Interviewer: The target is the antitoxin component of a Leptospira toxin-antitoxin system.

Target sequence: MSEEIYERFEFIQESIVIIQTRFEKIKFPDDLINSNDGITILDSIAMRIQAIGDNIKSVVKLDDKFLNKYPDTDWEKIMKMRDVISHHYEGLDHEIIFNICKNKIPELKQSVEFILKLRNGV

Starting minibinder: MTEMARQLNALLAELRRVPLDESERGRSVIHQIMAVIRENAGDDSPASQRAAARAKEGALEYLLGLIN

Predicted starting complex, target first:
């Protein structure tokens, strides 16, 4: 049970690295829609964000109290990111994805690194 | 004021009254906003373009509020 939870966080950490690597070349929201390369990055990042949210939902199913140990992160908002993206708001998706990558992913990265670091010390 | 602008202004006003904890209702209003914009894609009048920009900004603000 605990082992699977940490495997889920390792997957989330991997997904964050991929998102940040792909986002490196993106400076403005419109960069995600004005070329085939931008659209490919948009679709790829959107899939990874949804997978992150799905993995957090899986952690809750495995142990509904695990995330309570890390209250500085708003895990409900992270799961909500998945729901907002899955509804596809034509003309807004690239703005939402850009904001998530710029503002939410760095915070999540720190939280996941903290959880994985404490795995061995707690 | 164009019909598109009038519709979008009304939908934006409705969206601003929807609390973030009623997110299904908020998302439904946003889908209506985007549908009006899509249905009127050929209307490039300044009044319609300003209304569309304001409505998109309001929709984005609401959706980001759900995740921020």
């Amino acid at each position: 049970m605990s082992e699977e939870i940490y495997e889920r966080f390792e997957f989330i950490q991997e997904s964050i690295v991929i998102i940040q690597t792909r986002f490196e070349k993106i400076k403005f929201p419109d960069d995600l829609i004005n070329s085939n390369d931008g659209i490919t990055i948009l679709d790829s990042i959107a899939m990874r964000i949804q997978a992150i949210g799905d993995n957090i939902k899986s952690v809750v199913k495995l142990d509904d109290k695990f995330l309570n140990k890390y209250p500085d992160t708003d895990w409900e908002k992270i799961m909500k990111m998945r729901d907002v993206i899955s509804h596809h708001y034509e003309g807004l998706d690239h703005e939402i994805i850009f904001n998530i990558c710029k503002n939410k992913i760095p915070e999540l990265k720190q939280s996941v690194e903290f959880i994985l670091k404490l795995r061995n010390g707690v | 004021m164009t019909e598109m602008a009038r519709q979008l202004n009304a939908l934006l006003a409705e969206l601003r009254r929807v609390p973030l904890d009623e997110s299904e209702r908020g998302r439904s209003v946003i889908h209506q906003i985007m549908a009006v914009i899509r249905e009127n894609a050929g209307d490039d009048s300044p009044a319609s373009q300003r209304a569309a920009a304001r409505a998109k900004e309001g929709a984005l603000e609401y959706l980001l509020g759900l995740i921020n």

Designer: All structures and outcomes here are model predictions, untested by experiment.

Interviewer: What is your best estimate of how the binder changes Arg27Leu, Met34Arg and Leu60Ile affect binding?

Designer: They weaken it, by this estimate, leaving no reliable pose. In the starting binder, Arg27 rests on target His87 and Tyr89, Met34 on target Leu92, and Leu60 on target Glu95. Putting a charge against that greasy leucine may be costly, but the three changes cannot be separated.

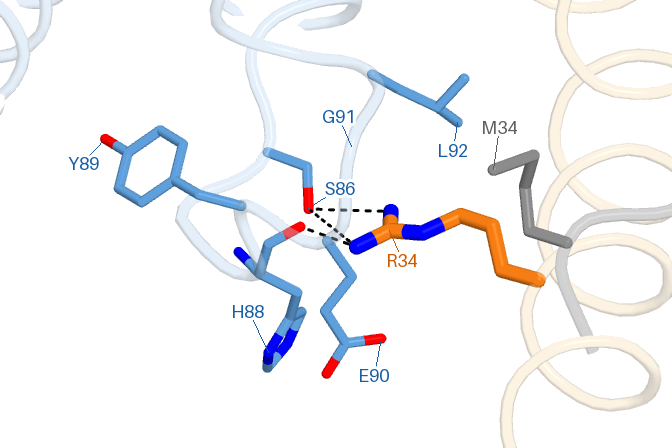
Met34Arg near target Tyr89, Glu90 and Leu92, with the old side chain gray, the new one orange and target residues blue. Throughout, dashed lines are the polar contacts of just the one model drawn; the discussion ignores those that don't recur across predictions.

Interviewer: How do Arg38Phe, Leu60Tyr and Leu66Tyr affect recognition of the target?

Designer: Predicted recognition suffers, and the model finds no convincing placement. Phe38 cannot keep the arginine's salt bridge to target Glu90, and the tyrosines may be too bulky where leucines meet target Glu95 and Val84.

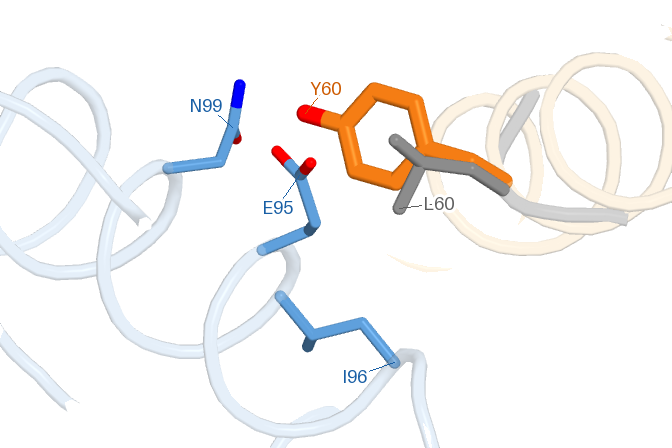
Leu60Tyr laid onto the earlier pose, near target Glu95, Ile96 and Asn99.

Interviewer: Is the interaction likely to be reinforced by Leu66Trp and Ile67Leu?

Designer: No, likely left about as is. Trp66, on helix 3, keeps target Val84 and adds packing on Lys80 and a backbone hydrogen bond to Lys77. Leu67 holds target Lys80, Met81 and Ile100, but both it and binder Leu63 lose Val84. Gains and losses seem to cancel, and the starting design remains the current lead.

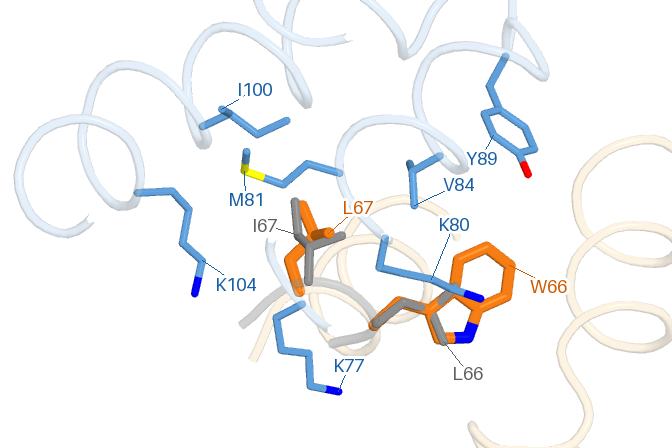
Leu66Trp and Ile67Leu near target Lys80, Met81, Val84 and Ile100.

Interviewer: Would Leu63Tyr and Leu64His strengthen, weaken or preserve binding?

Designer: Weaken it, by this estimate, with no dependable pose. Leu63 sits against a hydrophobic patch of target Val84, Tyr89 and Ile96, while Leu64 touches target Asn99. Larger or more polar rings may fit poorly there.

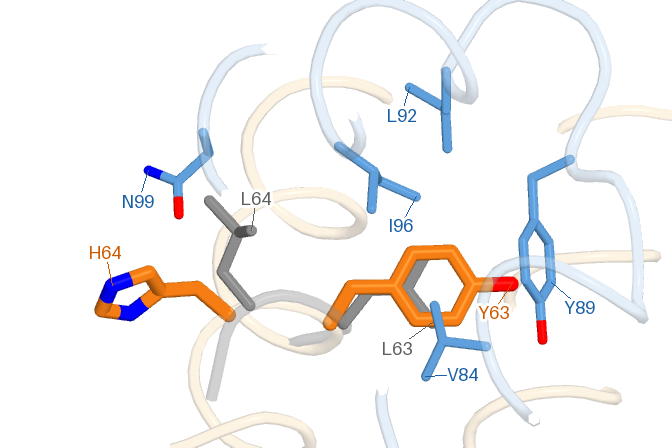
Leu63Tyr and Leu64His laid onto the earlier pose, near target Val84, Tyr89, Ile96 and Asn99.

Interviewer: Help me understand what Ser23Trp and Asn68Glu do to recognition.

Designer: It looks essentially the same in the model. Ser23, on helix 2, only grazes target Lys80, whereas tryptophan covers Lys80, Asp83, Val84 and His87. However, Glu68 loses the backbone hydrogen bond to target Lys77, and binder Lys56 leaves target Leu92, perhaps offsetting that gain. Neither change is kept.

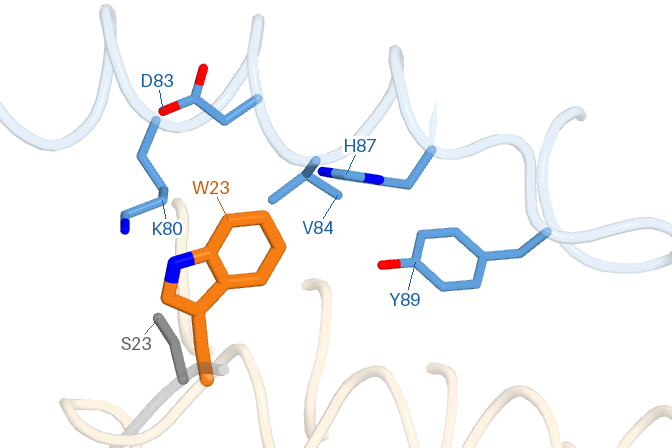
Ser23Trp near target Lys80, Asp83, Val84 and His87.

Interviewer: Are Ser23Lys, Leu60Ile and Leu63Ser likely to reinforce the interaction?

Designer: No, likely undermined, and the binder's placement becomes uncertain. Serine is too small and polar to replace Leu63 on the hydrophobic patch, and Lys23 could be repelled by target Lys80. Either might explain the result.

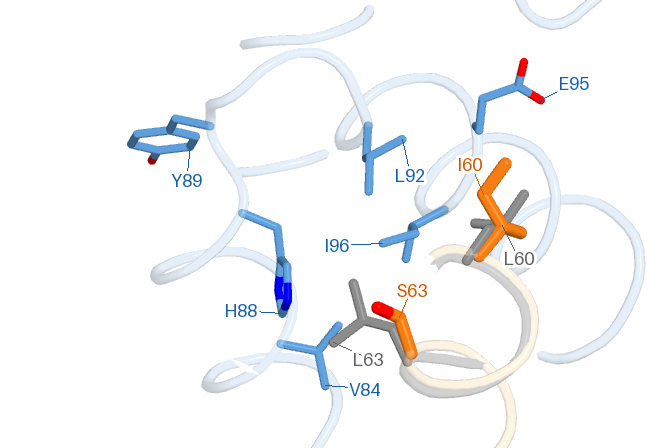
Leu63Ser and Leu60Ile near target Val84, Tyr89, Leu92 and Ile96.

Interviewer: What is your estimate for binding with Leu60Trp, Ile67Leu and Asn68Tyr?

Designer: Weaker, by this estimate, without a trustworthy pose. Leu67 is tolerated alongside Trp66, so suspicion falls more on the large rings replacing Leu60, beside target Glu95, and Asn68, beside target Lys77.

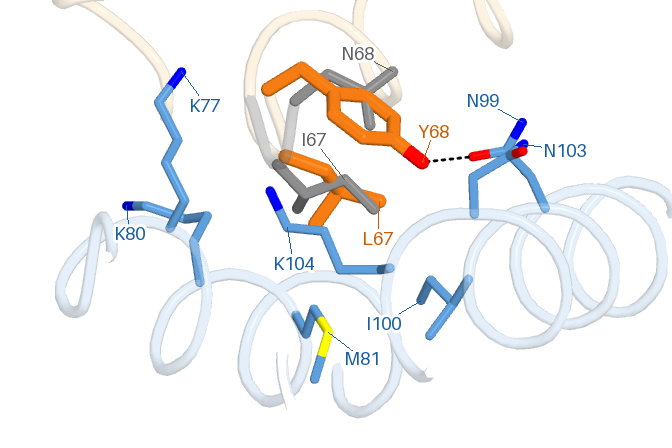
Ile67Leu and Asn68Tyr near target Lys77, Met81, Ile100 and Lys104.

Interviewer: How well does a mutant with Arg27Gln, Met34Leu and Leu64Gly recognise the target?

Designer: Less well, the model predicts, and no clear pose emerges. Gln27 removes a positive charge near target Lys80, but that is not enough here. Gly64 gives up the side chain touching target Asn99 and may loosen helix 3, while Leu34 reshapes the contact with target Leu92.

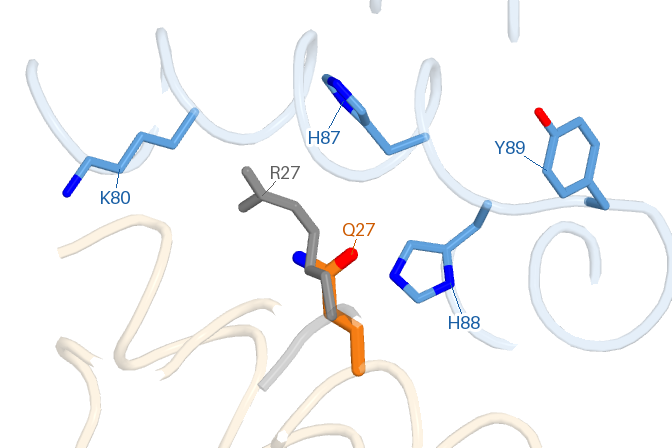
Arg27Gln near target Lys80, His87 and Tyr89.

Interviewer: Is the interaction likely to be reinforced by Arg27Phe and Leu64Phe?

Designer: Yes, likely reinforced, and by a lot. Phe27 drops the charge near target Lys80, packs on Val84 and His87, and makes a backbone hydrogen bond with Tyr89. Phe64 extends from target Asn99 to Glu95 and Ile96. Binder Leu60 also gains target Leu92. Both helices seem to bury more hydrophobic surface, though the credit cannot be divided. This becomes the current lead.

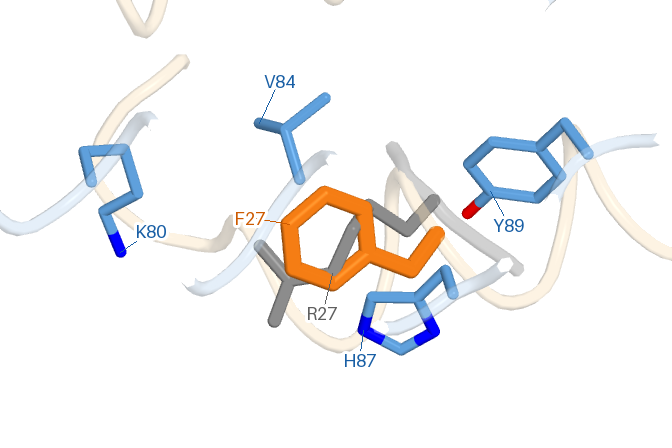
Arg27Phe near target Lys80, Val84, His87 and Tyr89.

Interviewer: Would you expect Lys56Arg, Leu60Lys and Ile67Val to strengthen, weaken or preserve binding?

Designer: Roughly preserve it, by this estimate. Lys60 trades packing on target Leu92 for a salt bridge to Glu95, and Arg56 only brushes target Leu92. The shorter Val67 keeps target Met81 and Val84 but loses Lys80, Ile100 and the hydrogen bond to Lys104. The salt bridge may compensate. The current lead stays.

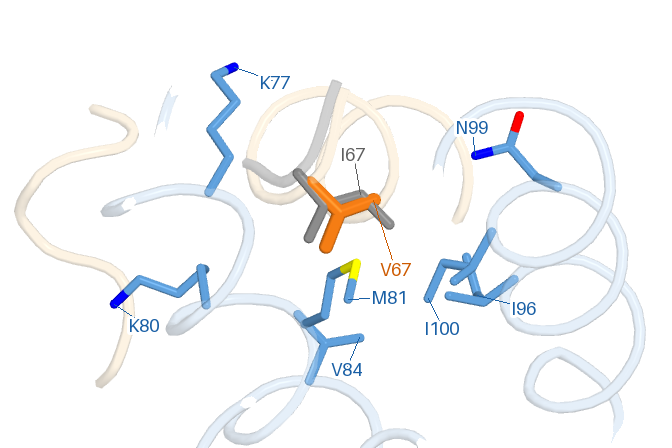
Ile67Val near target Lys80, Met81, Val84 and Ile100.

Interviewer: What happens to recognition with Phe27Leu, Lys56Arg and Ile67Phe?

Designer: It suffers badly in the prediction. Leu27 keeps only target His87, losing Val84 and the bond to Tyr89. Arg56 swaps packing on target Leu92 for a hydrogen bond to the Gly91 backbone. Phe67 touches more of the target, including Lys77 and Ile96, but more contact need not mean a better fit. Losing the ring at 27 is one plausible cause.

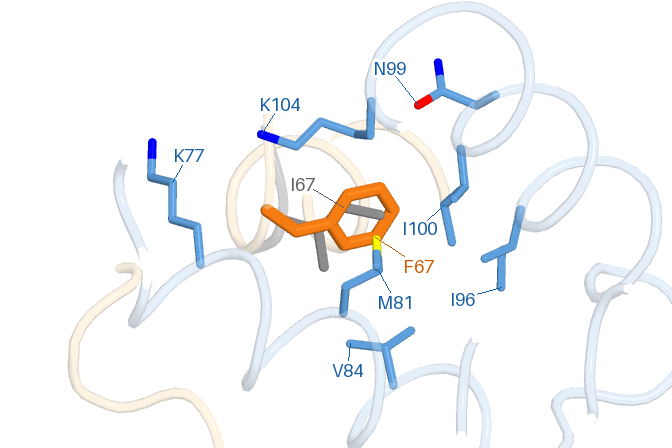
Ile67Phe near target Lys77, Met81, Val84, Ile96 and Ile100.

Interviewer: Are Phe27Tyr, His31Asp and Ala59Gly likely to reinforce the interaction?

Designer: Yes, likely reinforced. Tyr27 keeps target Val84 and His87 and packs on Tyr89 in place of the backbone hydrogen bond. Asp31, like the histidine, only skims target Tyr89, and Gly59 loses a faint touch on target Leu92. These small shifts don't clearly explain the gain, but all three changes enter the current lead.

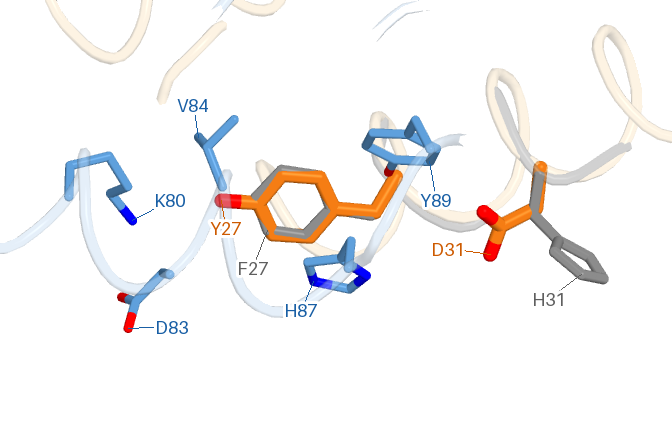
Phe27Tyr and His31Asp near target Val84, His87 and Tyr89.

Interviewer: What is your best estimate of binding with Tyr27Phe, Lys56Arg and Leu60Ile?

Designer: Much weaker, by this estimate. The binder shifts position, Phe27 and Ile60 have no stable target contacts, and Arg56 leaves target Leu92 to hover near His87, His88 and Tyr89. The contacts don't reveal why such conservative changes move it.

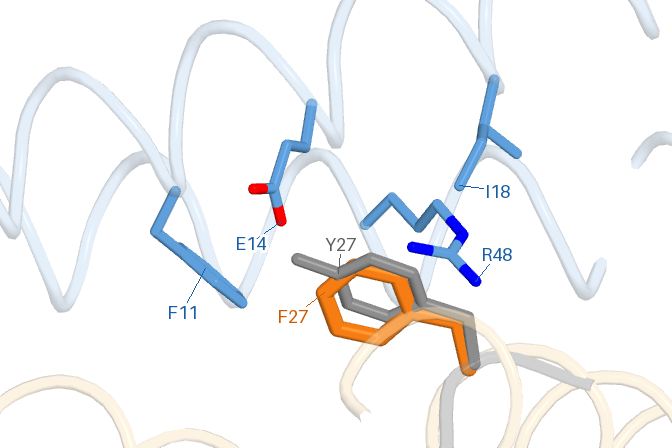
Tyr27Phe with the old binder laid onto the new pose, near target Phe11, Glu14, Ile18 and Arg48.

Interviewer: How is recognition affected by Leu63Glu, Ile67Thr and Asn68Gly?

Designer: Predicted recognition suffers severely, with no credible pose. Glu63 brings a charge to target Val84, Tyr89 and Ile96, and Thr67 a hydroxyl to target Met81 and Ile100. Burying polar groups there is probably costly. Asn68's hydrogen bonds to target Lys77 and Asn99 may go too.

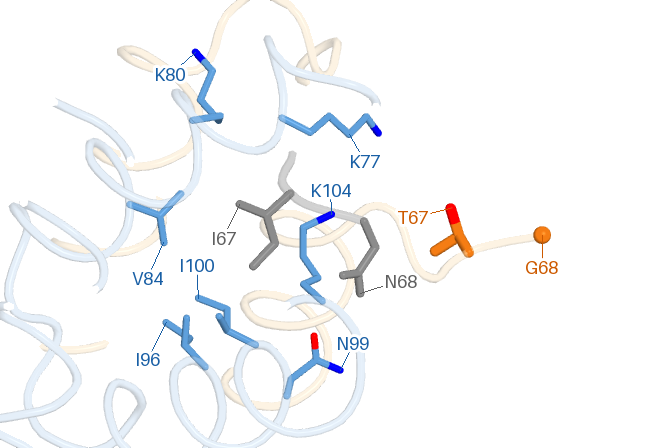
Ile67Thr and Asn68Gly laid onto the earlier pose, near target Lys77, Val84, Ile100 and Lys104.

Interviewer: Is the interaction likely to be reinforced by Tyr27Phe, Leu60Ile and Phe64Ile?

Designer: Yes, likely reinforced, and this becomes the current lead. Phe27 packs on target Val84, His87 and Tyr89 and regains the backbone hydrogen bond, while binder Asp31 also bonds to Tyr89. Ile60 adds target Ile96 to Leu92 and Glu95. Ile64 keeps target Ile96 and Asn99 but releases Glu95, and binder Ile67 loses target Val84. The mutant that shifts position also has Phe27 and Ile60, so their effect seems to depend on positions 56 and 64.

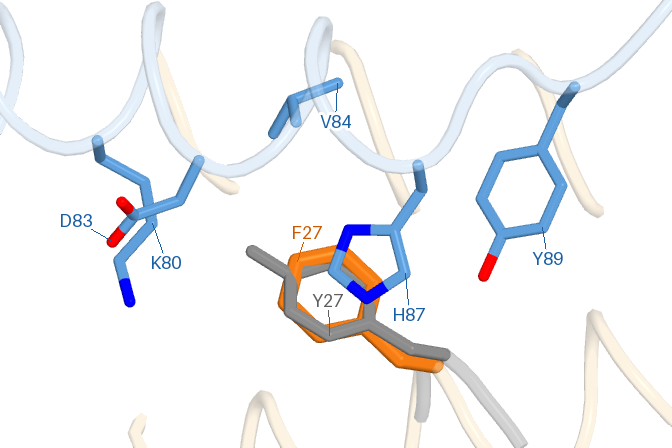
Tyr27Phe near target Val84, His87 and Tyr89.

Interviewer: Do Met34Phe, Ile64Val and Asn68Ser strengthen, weaken or preserve binding?

Designer: They weaken it greatly, by this estimate. Phe34 adds target Tyr89 to Leu92, and Ser68 keeps the backbone bond to target Lys77, but Val64 no longer reaches target Ile96. That lost packing, or crowding by Phe34, may contribute, though the contacts hardly explain so large a drop.

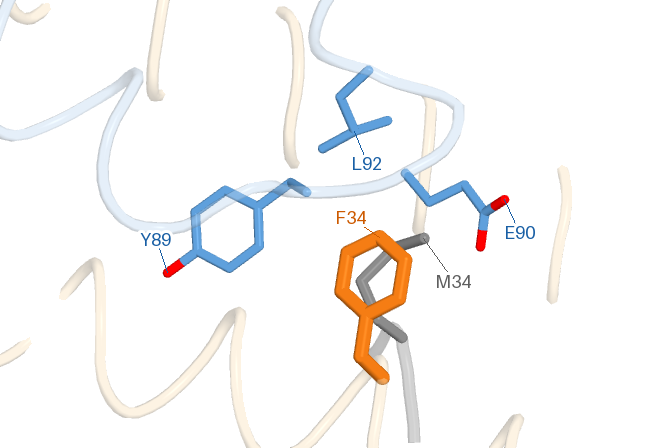
Met34Phe near target Tyr89, Glu90 and Leu92.

Interviewer: And what do Met34Ala and Ile67Val do to recognition?

Designer: It suffers sharply in the model, which cannot place the binder with confidence. Both changes trim hydrophobic side chains, Met34 against target Leu92 and Ile67 against target Lys80, Met81 and Ile100. Val67 is tolerated in an earlier mutant, which points toward Ala34, although the backgrounds differ.

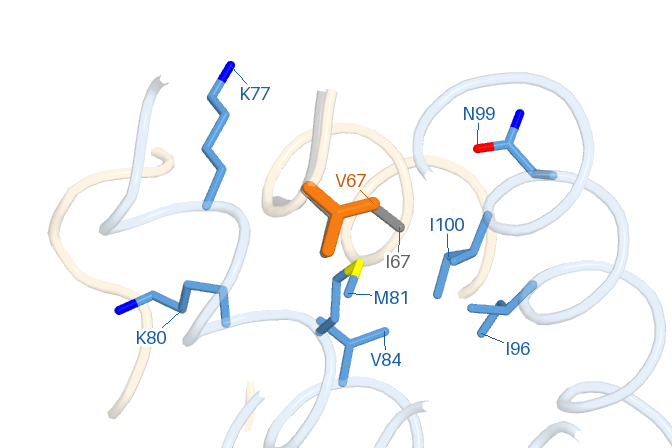
Ile67Val near target Lys80, Met81 and Ile100.

Interviewer: Which design comes out best overall?

Designer: The one carrying Arg27Phe, His31Asp, Ala59Gly, Leu60Ile and Leu64Ile. It is predicted to bind far better than the start, with a confidently modelled interface.

Final sequence: MTEMARQLNALLAELRRVPLDESERGFSVIDQIMAVIRENAGDDSPASQRAAARAKEGGIEYLIGLIN

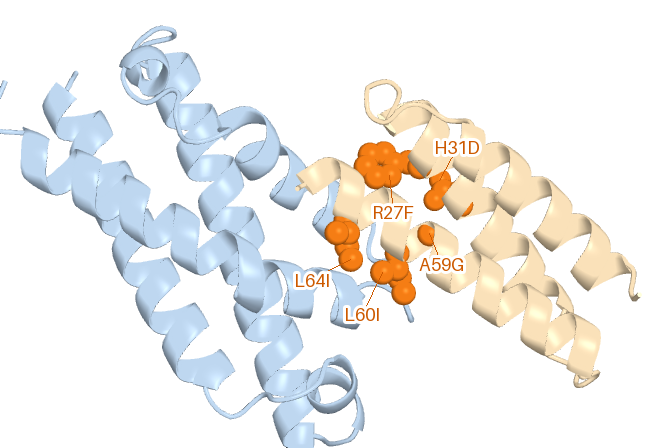
The whole final complex, with the target pale blue, the binder pale orange and side chains that differ from the start as orange spheres.

Interviewer: What does this target want from a binder?

Designer: The predictions favor hydrophobic packing from two helices. On helix 2, they favor an aromatic ring at 27 against target Val84, His87 and Tyr89, with Ile30 and Asp31 also meeting Tyr89, and methionine at 34 against target Leu92. On helix 3, they favor Leu63 on the Val84, Tyr89 and Ile96 patch, isoleucines at 60 and 64 reaching target Ile96, and Ile67 against target Met81 and Ile100. Phenylalanine also serves at 64.

They disfavor mutants with polar residues at 63, large rings at 60, small side chains at 64 or replacements for Met34. Since every mutant combines changes, these preferences for individual positions remain inferences.